# Reshaping an antibody against a CAP-Gly domain protein

The target, a CAP-Gly domain-containing protein from Protostomia: MSGQGSKAGTLKYRGTTEFAPGDWCGVELDEPVGKNDGSVEGVRYFKCEPKFGLFAPAHKLSKSPSSRRPSTMSDPPAAWICP

The starting antibody Fv: VH: QVQLVQSGAEVKKPGSSVKVSCKASGGNIGDFRISWVRQAPGQGLEWMGWIFPNIDATNYAQKFQGRVIITADESSNTAYMELNSLKSEDTAVYYCAKHNAGDSDSDSPYPTRKQEIWGQGTMVTVSS VL: DIVLTQTPLSLPVSLGDQASISCRSSQSVLDGNGNNYFHWYLQKPGQSPKLLIYKESKRASGVPDRFSGSGSGTDFTLKISRVEAEDLGVYFCSQVDQAGNMTFGAGTKLELK

In silico complex, binder last:
């Protein structure tokens, strides 16, 4: 617990699920440190490679702070931080 | 073939705790939803809670909230149920069970018959 | 919380009889596809419970076709068309809510007259 870094990834699902009550987010992580492939108990919420998918309660996710704008303007991809 | 083998019978004094183990073989416990169900002598079945490591979640029946701790250790492929502050009313056989939730969804291309796997049960006796 | 009421609590039969066990739920619990999360179990003395019927009417692996389940809404029935000796024991109805919390009925003992 202590000293664990945040897990970063791309939000792929937001809403209710069949596996637990509440509002859930499904994230495709940047590294294979997740728990699934976007499906849980045979229900598909999104698709990713095994071990890249992770679900967390929606209130526990945060959006990455905006990066500094470089002289070449581009929209950085949205990134989400899991606990 | 998945199997669940539970730890042996225990005799406990009131006020103590018990920790029952449920070792899986033929599958990875990290992929299983494992429920704990108990049965007092001559009585019916009573659900205590489940653990589902895949979504990093546990859920406890209201009656046991605050007294039960359900955990899983993927390195030993074993689930645990710990019941604290034991009373004589906690005398029961304790079962672990793996549920096959996947055959109930719409993603299966063919109907398959569900099979649940239950451990053999662990008798816990709480007496003075 | 779900409350399940089984009737009868004891059902004496002769071998070859048809048997019928009822279970009423305090709630209707459907999955996202309209399926009832309602199940039947048989427990023989000294054994773990065994799943017989899941999702109201589907037979579990290895369960003979003399077992059938039916129902709708909050009323569910298990029928055994011709009772055999291996069918004797205690039958439990069960319902699972959308979060996976299980509830069991009090049980029905199927026994010889």
């Amino acid at each position: 617990m202590s000293g664990q870094g945040s897990k970063a990834g791309t939000l792929k699902y937001r809403g209710t699920t069949e596996f637990a009550p509440g509002d859930w987010c499904g994230v495709e992580l940047d590294e294979p440190v997740g728990k699934n492939d976007g499906s849980v108990e045979g229900v598909r919420y999104f698709k990713c490679e095994p071990k890249f998918g992770l679900f967390a309660p929606a209130h526990k996710l945060s959006k990455s702070p905006s990066s500094r704008r470089p002289s070449t303007m581009s929209d950085p991809p949205a990134a989400w931080i899991c606990p | 073939q998945v199997q669940l083998v539970q730890s042996g019978a225990e005799v406990k004094k009131p006020g103590s705790s018990v920790k029952v183990s449920c070792k899986a073989s033929g599958g990875n416990i990290g992929d299983f939803r494992i429920s704990w169900v108990r049965q007092a002598p001559g009585q019916g079945l009573e659900w205590m809670g489940w653990i589902f490591p895949n979504i990093d979640a546990t859920n406890y029946a209201q009656k046991f909230q605050g007294r039960v701790i359900i955990t899983a250790d993927e390195s030993s492929n074993t689930a645990y149920m710990e019941l604290n502050s034991l009373k004589s009313e906690d005398t029961a056989v304790y079962y672990c069970a793996k549920h096959n939730a996947g055959d109930s969804d719409s993603d299966s291309p063919y109907p398959t018959r569900k099979q649940e796997i239950w451990g053999q049960g662990t008798m816990v006796t709480v007496s003075s | 919380d779900i409350v399940l009421t089984q009737t009868p609590l004891s059902l004496p039969v002769s071998l070859g009889d048809q048997a019928s066990i009822s279970c009423r739920s305090s709630q209707s619990v459907l999955d996202g596809n309209g399926n009832n999360y309602f199940h039947w179990y048989l427990q023989k003395p000294g054994q773990s419970p065994k799943l017989l019927i899941y999702k109201e009417s589907k037979r579990a692996s290895g369960v003979p076709d003399r077992f059938s389940g039916s129902g709708s809404g909050t009323d569910f029935t298990l029928k055994i068309s011709r009772v055999e000796a291996e069918d004797l024991g205690v039958y439990f109805c069960s319902q699972v809510d959308q979060a996976g919390n299980m509830t069991f009925g009090a049980g029905t003992k199927l026994e010889l007259k």

The target site comprises W24 and F55 in strands, with E18, F19, A20, P21, K35, N36, V40 and E41 in loops. Antibody residues carry H: (heavy) or L: (light), target residues have no prefix, and numbering runs sequentially along each chain.

All structures and outcomes here are computed predictions that no experiment has checked. Each variant is compared with the parent, the best design so far. The first parent has no reliable pose on the target.

## CDR-H2 and its neighbouring loops

True or false: H:F52L, in CDR-H2, changes predicted binding very little. True. Leucine keeps the position hydrophobic while removing its ring. Neither version settles on the target, so this says little about the ring's value, and the parent stays.

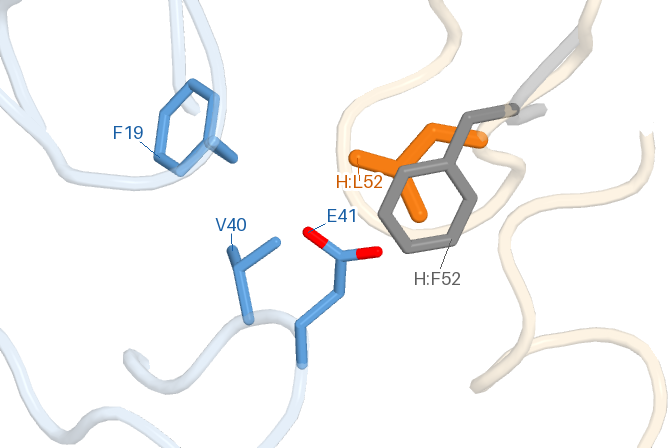
H:F52L with target F19, V40 and E41; in close-ups, old side chains are gray, new ones orange and target residues blue. In every panel, a dashed line is a polar contact in that particular model; the discussion ignores those that don't recur across predictions.

True or false: combining H:R33M, H:W50L and H:D105I, one in each heavy-chain CDR, makes a weaker predicted binder. True, and the variant is dropped. Two charges and a large ring give way to nonpolar chains, but without a dependable pose no particular contact can be blamed.

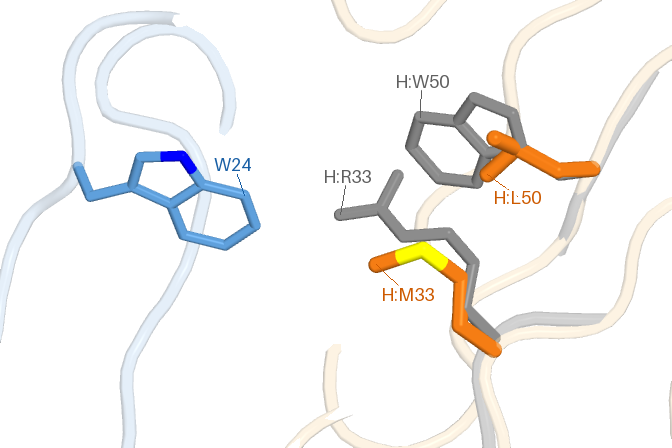
H:R33M and H:W50L with target W24, the old binder laid onto the new pose.

Is predicted binding stronger or weaker with H:F52R? Weaker. A flexible, positively charged chain replaces the phenyl ring. The placement remains uncertain, leaving no contacts to explain the loss, and H:F52 stays.

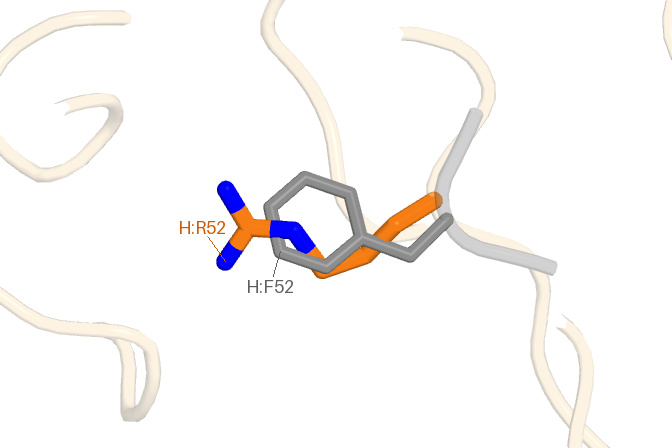
H:F52R, the old binder laid onto the new pose, with no target residue close enough to draw.

In your opinion, do H:F52E and H:N54A, together with L:D31F in CDR-L1, push predicted affinity up or down? Down. CDR-H2 gains an acid and loses a ring and an amide, while CDR-L1 trades an acid for a ring. No clear pose emerges, the effects cannot be separated, and none is kept.

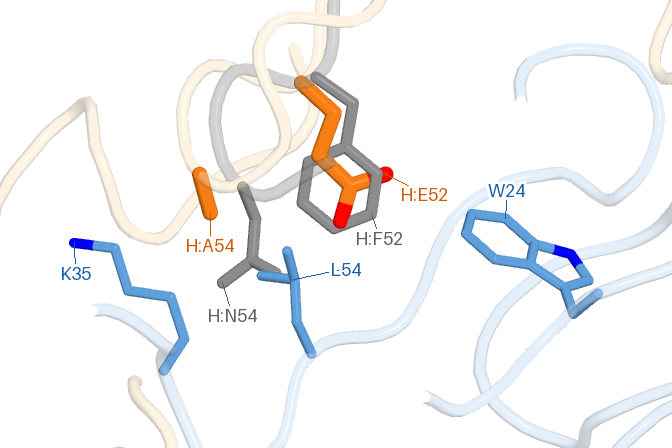
H:F52E and H:N54A with target W24, K35 and L54, the old binder laid onto the new pose.

If we make H:N54T, H:A101I and H:D105F, do we lose predicted affinity? Yes, it falls. The set shortens a polar side chain in CDR-H2 and adds hydrophobic bulk to CDR-H3. The antibody still finds no definite position, so the cause is unclear and the starting design remains the parent.

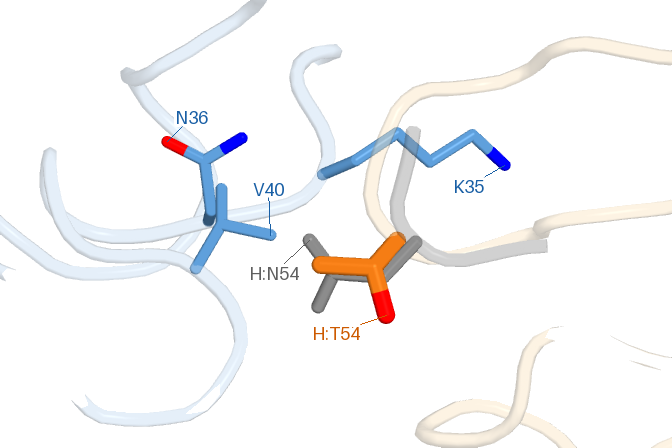
H:N54T with target K35, N36 and V40.

## CDR-L3 and the heavy-chain loops

True or false: L:G100F, in CDR-L3, hardly changes predicted binding. False; it improves greatly. With glycine there is no reliable pose, whereas with phenylalanine the antibody settles and the new ring lies against target F19. Two aromatic rings can bury much nonpolar surface between them, which probably anchors the complex. This variant becomes the parent.

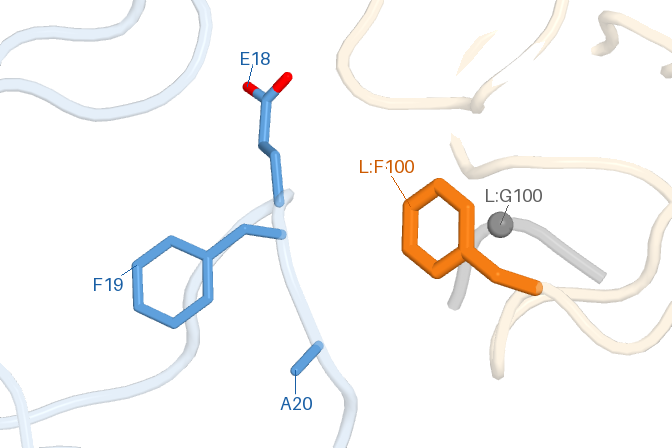
L:G100F with target E18, F19 and A20.

True or false: H:R113F, in CDR-H3, weakens predicted binding. False; it barely shifts. Neither arginine nor phenylalanine keeps a consistent contact with the target. An added ring seems to offer little without a partner surface, and the parent is unchanged.

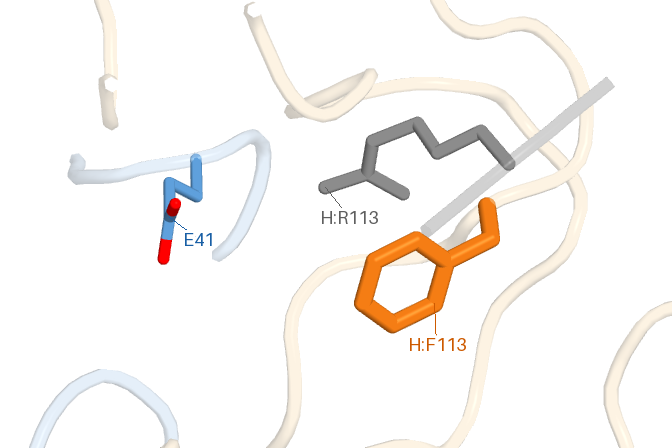
H:R113F with target E41.

Pick the word for predicted binding with H:F52I, H:D56I and L:A99V: stronger or weaker? Much weaker. In the parent, H:F52 rests against V40 and E41, L:A99 grazes P21, and H:D56 has no lasting contact. With three branched side chains in their places, the pose becomes unreliable. Losing the ring or crowding P21 could contribute, but neither is isolated here. The set is discarded.

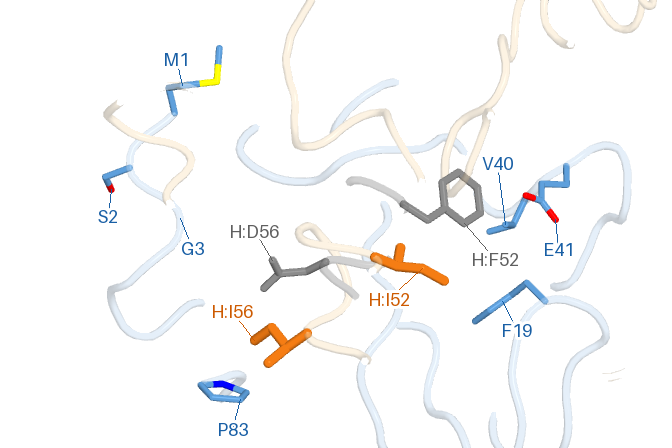
H:F52I and H:D56I with target M1, S2, G3, F19, V40, E41 and P83.

Which way would you expect H:Y110K, in CDR-H3, to push predicted affinity? Up. Neither tyrosine nor lysine touches the target consistently, so direct contacts do not explain the gain. A change in loop shape, or a distant attraction to the site's glutamates, is possible. H:K110 joins L:F100 in the new parent.

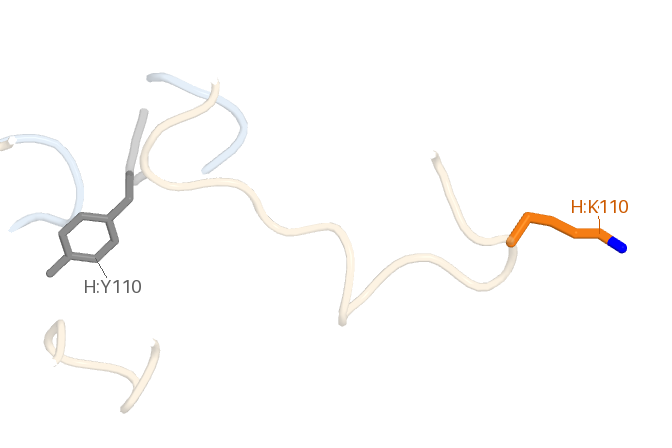
H:Y110K, the old binder laid onto the new pose, with no target residue close enough to draw.

## Around P21, F19 and V40

Does L:A99F cost us predicted affinity? Yes. Alanine's methyl group now sits against P21, and phenylalanine meets the same residue without gaining another partner. Aromatic rings often stack well on proline, but this spot may have too little room for one. L:A99 stays.

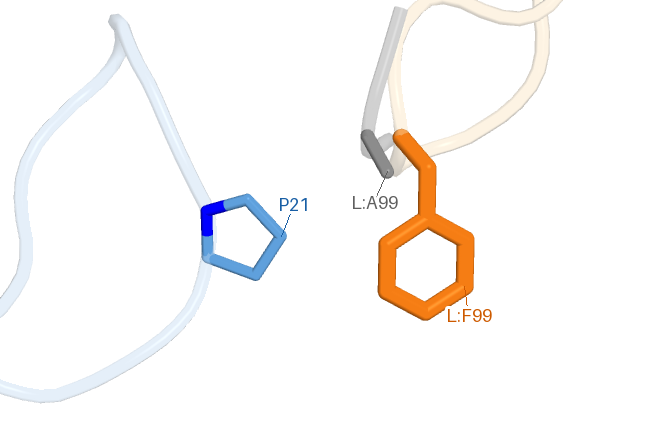
L:A99F with target P21.

True or false: H:I55K, in CDR-H2, leaves predicted binding nearly unchanged. False; it deteriorates sharply. Isoleucine nestles against F19 and W24, while the lysine variant has no dependable pose. A charged group is costly to bury against nonpolar rings, which likely explains the loss. The parent keeps H:I55.

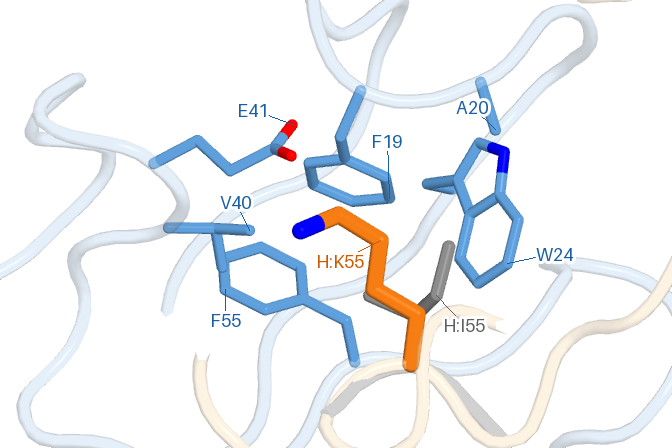
H:I55K with target F19, A20, W24, V40, E41 and F55, the variant laid onto the earlier design's pose.

True or false: L:A99Y gives a weaker predicted binder. True. Tyrosine contacts P21 just as alanine does, and its hydroxyl finds no hydrogen bond to the target. Both aromatic substitutions here fare worse than alanine, suggesting that size is the difficulty. The variant is set aside.

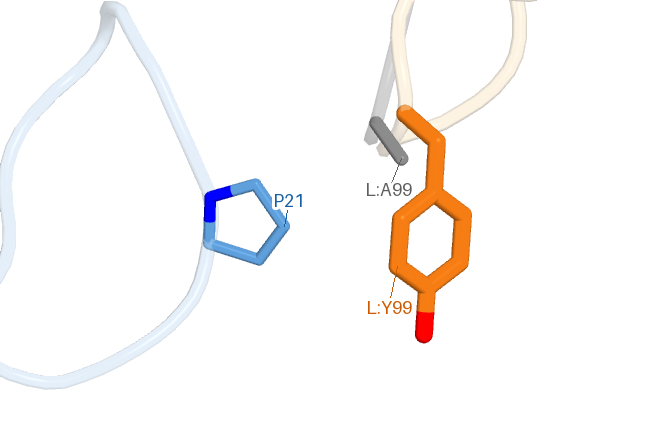
L:A99Y with target P21.

On the present parent, is predicted binding stronger or weaker with H:F52R? Far weaker. The phenyl ring lies across V40 and E41, and with arginine the pose is no longer reliable. Although arginine could in principle pair with E41, this position appears to need nonpolar packing more. That fits its earlier loss and leucine's neutral result, though both come from a parent without a settled pose. H:F52 stays.

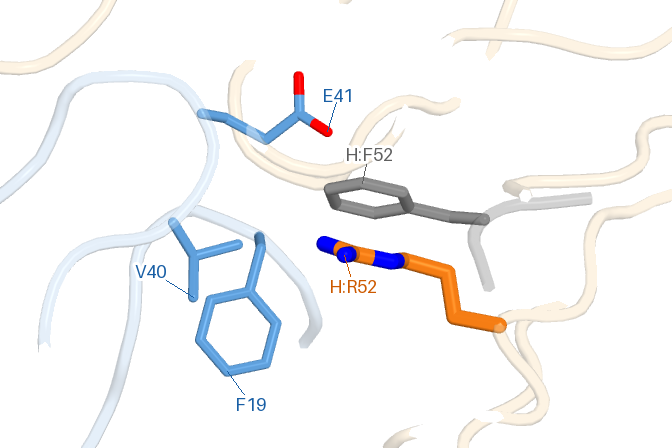
H:F52R with target F19, V40 and E41.

## The rim of the interface

What is your view: do H:A101G, H:G102K and L:Q98R together move predicted affinity up or down? Up. In CDR-H3, H:A101 and H:G102 both brush E41; afterwards H:G101 still does, while H:K102 lightly touches E18. In CDR-L3, position L:98 skims P21 as either glutamine or arginine. Two extra positive charges may suit the nearby glutamates, and glycine may loosen the loop, but no single substitution can take the credit. All three enter the parent.

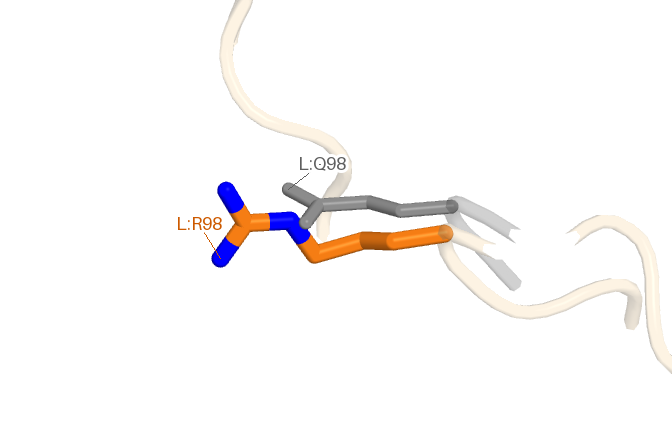
L:Q98R, with no target residue close enough to draw.

If we make H:A57R, in CDR-H2, do we lose predicted affinity? Yes, it drops. Alanine has no persistent target contact, whereas arginine reaches W24 and lies against it. Arginine can pair well with tryptophan, so the new contact does not explain the loss; shedding water or straining the loop may cost more than it returns. H:A57 is retained.

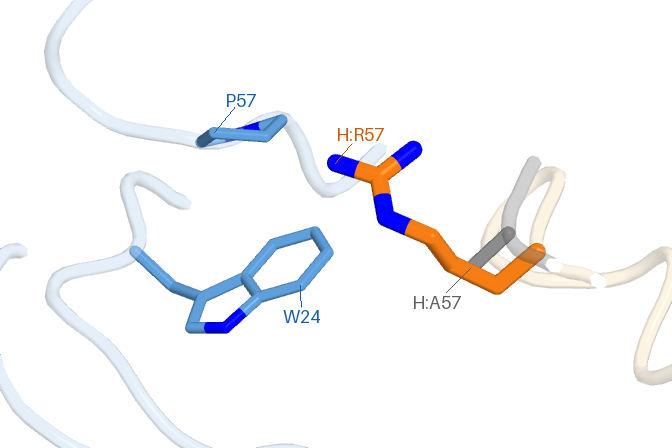
H:A57R with target W24 and P57.

True or false: H:P109G, in CDR-H3, makes little difference to predicted binding. True. Neither residue stays in touch with the target, and exchanging rigid proline for flexible glycine seems to matter little here. The parent stands.

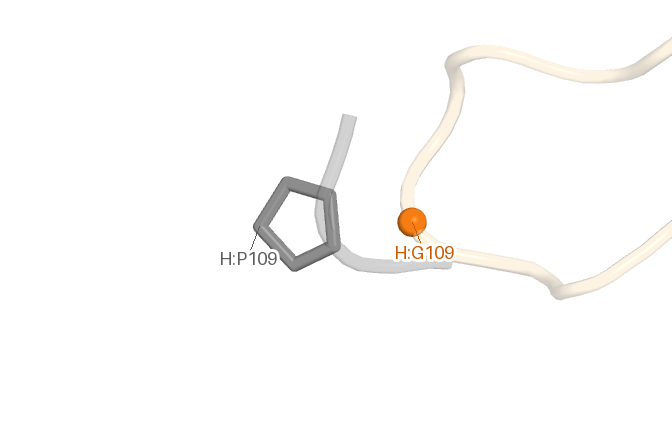
H:P109G, the old binder laid onto the new pose, with no target residue close enough to draw.

## The interface as a whole

The best design carries L:G100F, H:Y110K, H:A101G, H:G102K and L:Q98R. It is predicted to bind far better than the start, and its modelled interface is moderately confident.

Its sequence: VH: QVQLVQSGAEVKKPGSSVKVSCKASGGNIGDFRISWVRQAPGQGLEWMGWIFPNIDATNYAQKFQGRVIITADESSNTAYMELNSLKSEDTAVYYCAKHNGKDSDSDSPKPTRKQEIWGQGTMVTVSS VL: DIVLTQTPLSLPVSLGDQASISCRSSQSVLDGNGNNYFHWYLQKPGQSPKLLIYKESKRASGVPDRFSGSGSGTDFTLKISRVEAEDLGVYFCSQVDRAFNMTFGAGTKLELK

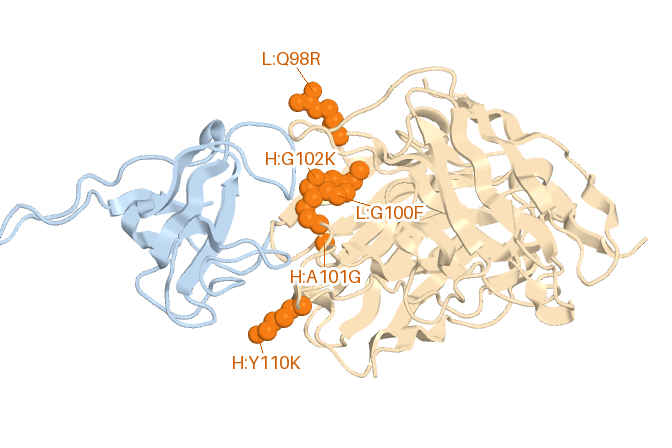
The whole final complex, with the target pale blue, the binder pale orange and side chains that differ from the start as orange spheres.

The predictions favor a nonpolar core built around target F19. That means an aromatic ring at L:100 against F19, and a hydrophobic side chain such as isoleucine at H:55 against F19 and W24. Beside them, phenylalanine at H:52 covers V40 and E41, and a small residue at L:99 fits against P21.

Polar contacts complete the modelled interface. H:R33 forms a hydrogen bond to the F19 backbone and a salt bridge with E41, H:N54 hydrogen-bonds to N36, and framework residue H:E74 forms a salt bridge with K35. None of these positions is substituted alone, so their individual worth is unknown.

Positive charge appears welcome at some peripheral positions: lysine at H:110 is favored on its own, while H:K102 and L:R98 are supported only as a set with H:G101. The predictions argue against positive charge at H:52 or H:55, arginine at H:57, and aromatic bulk at L:99.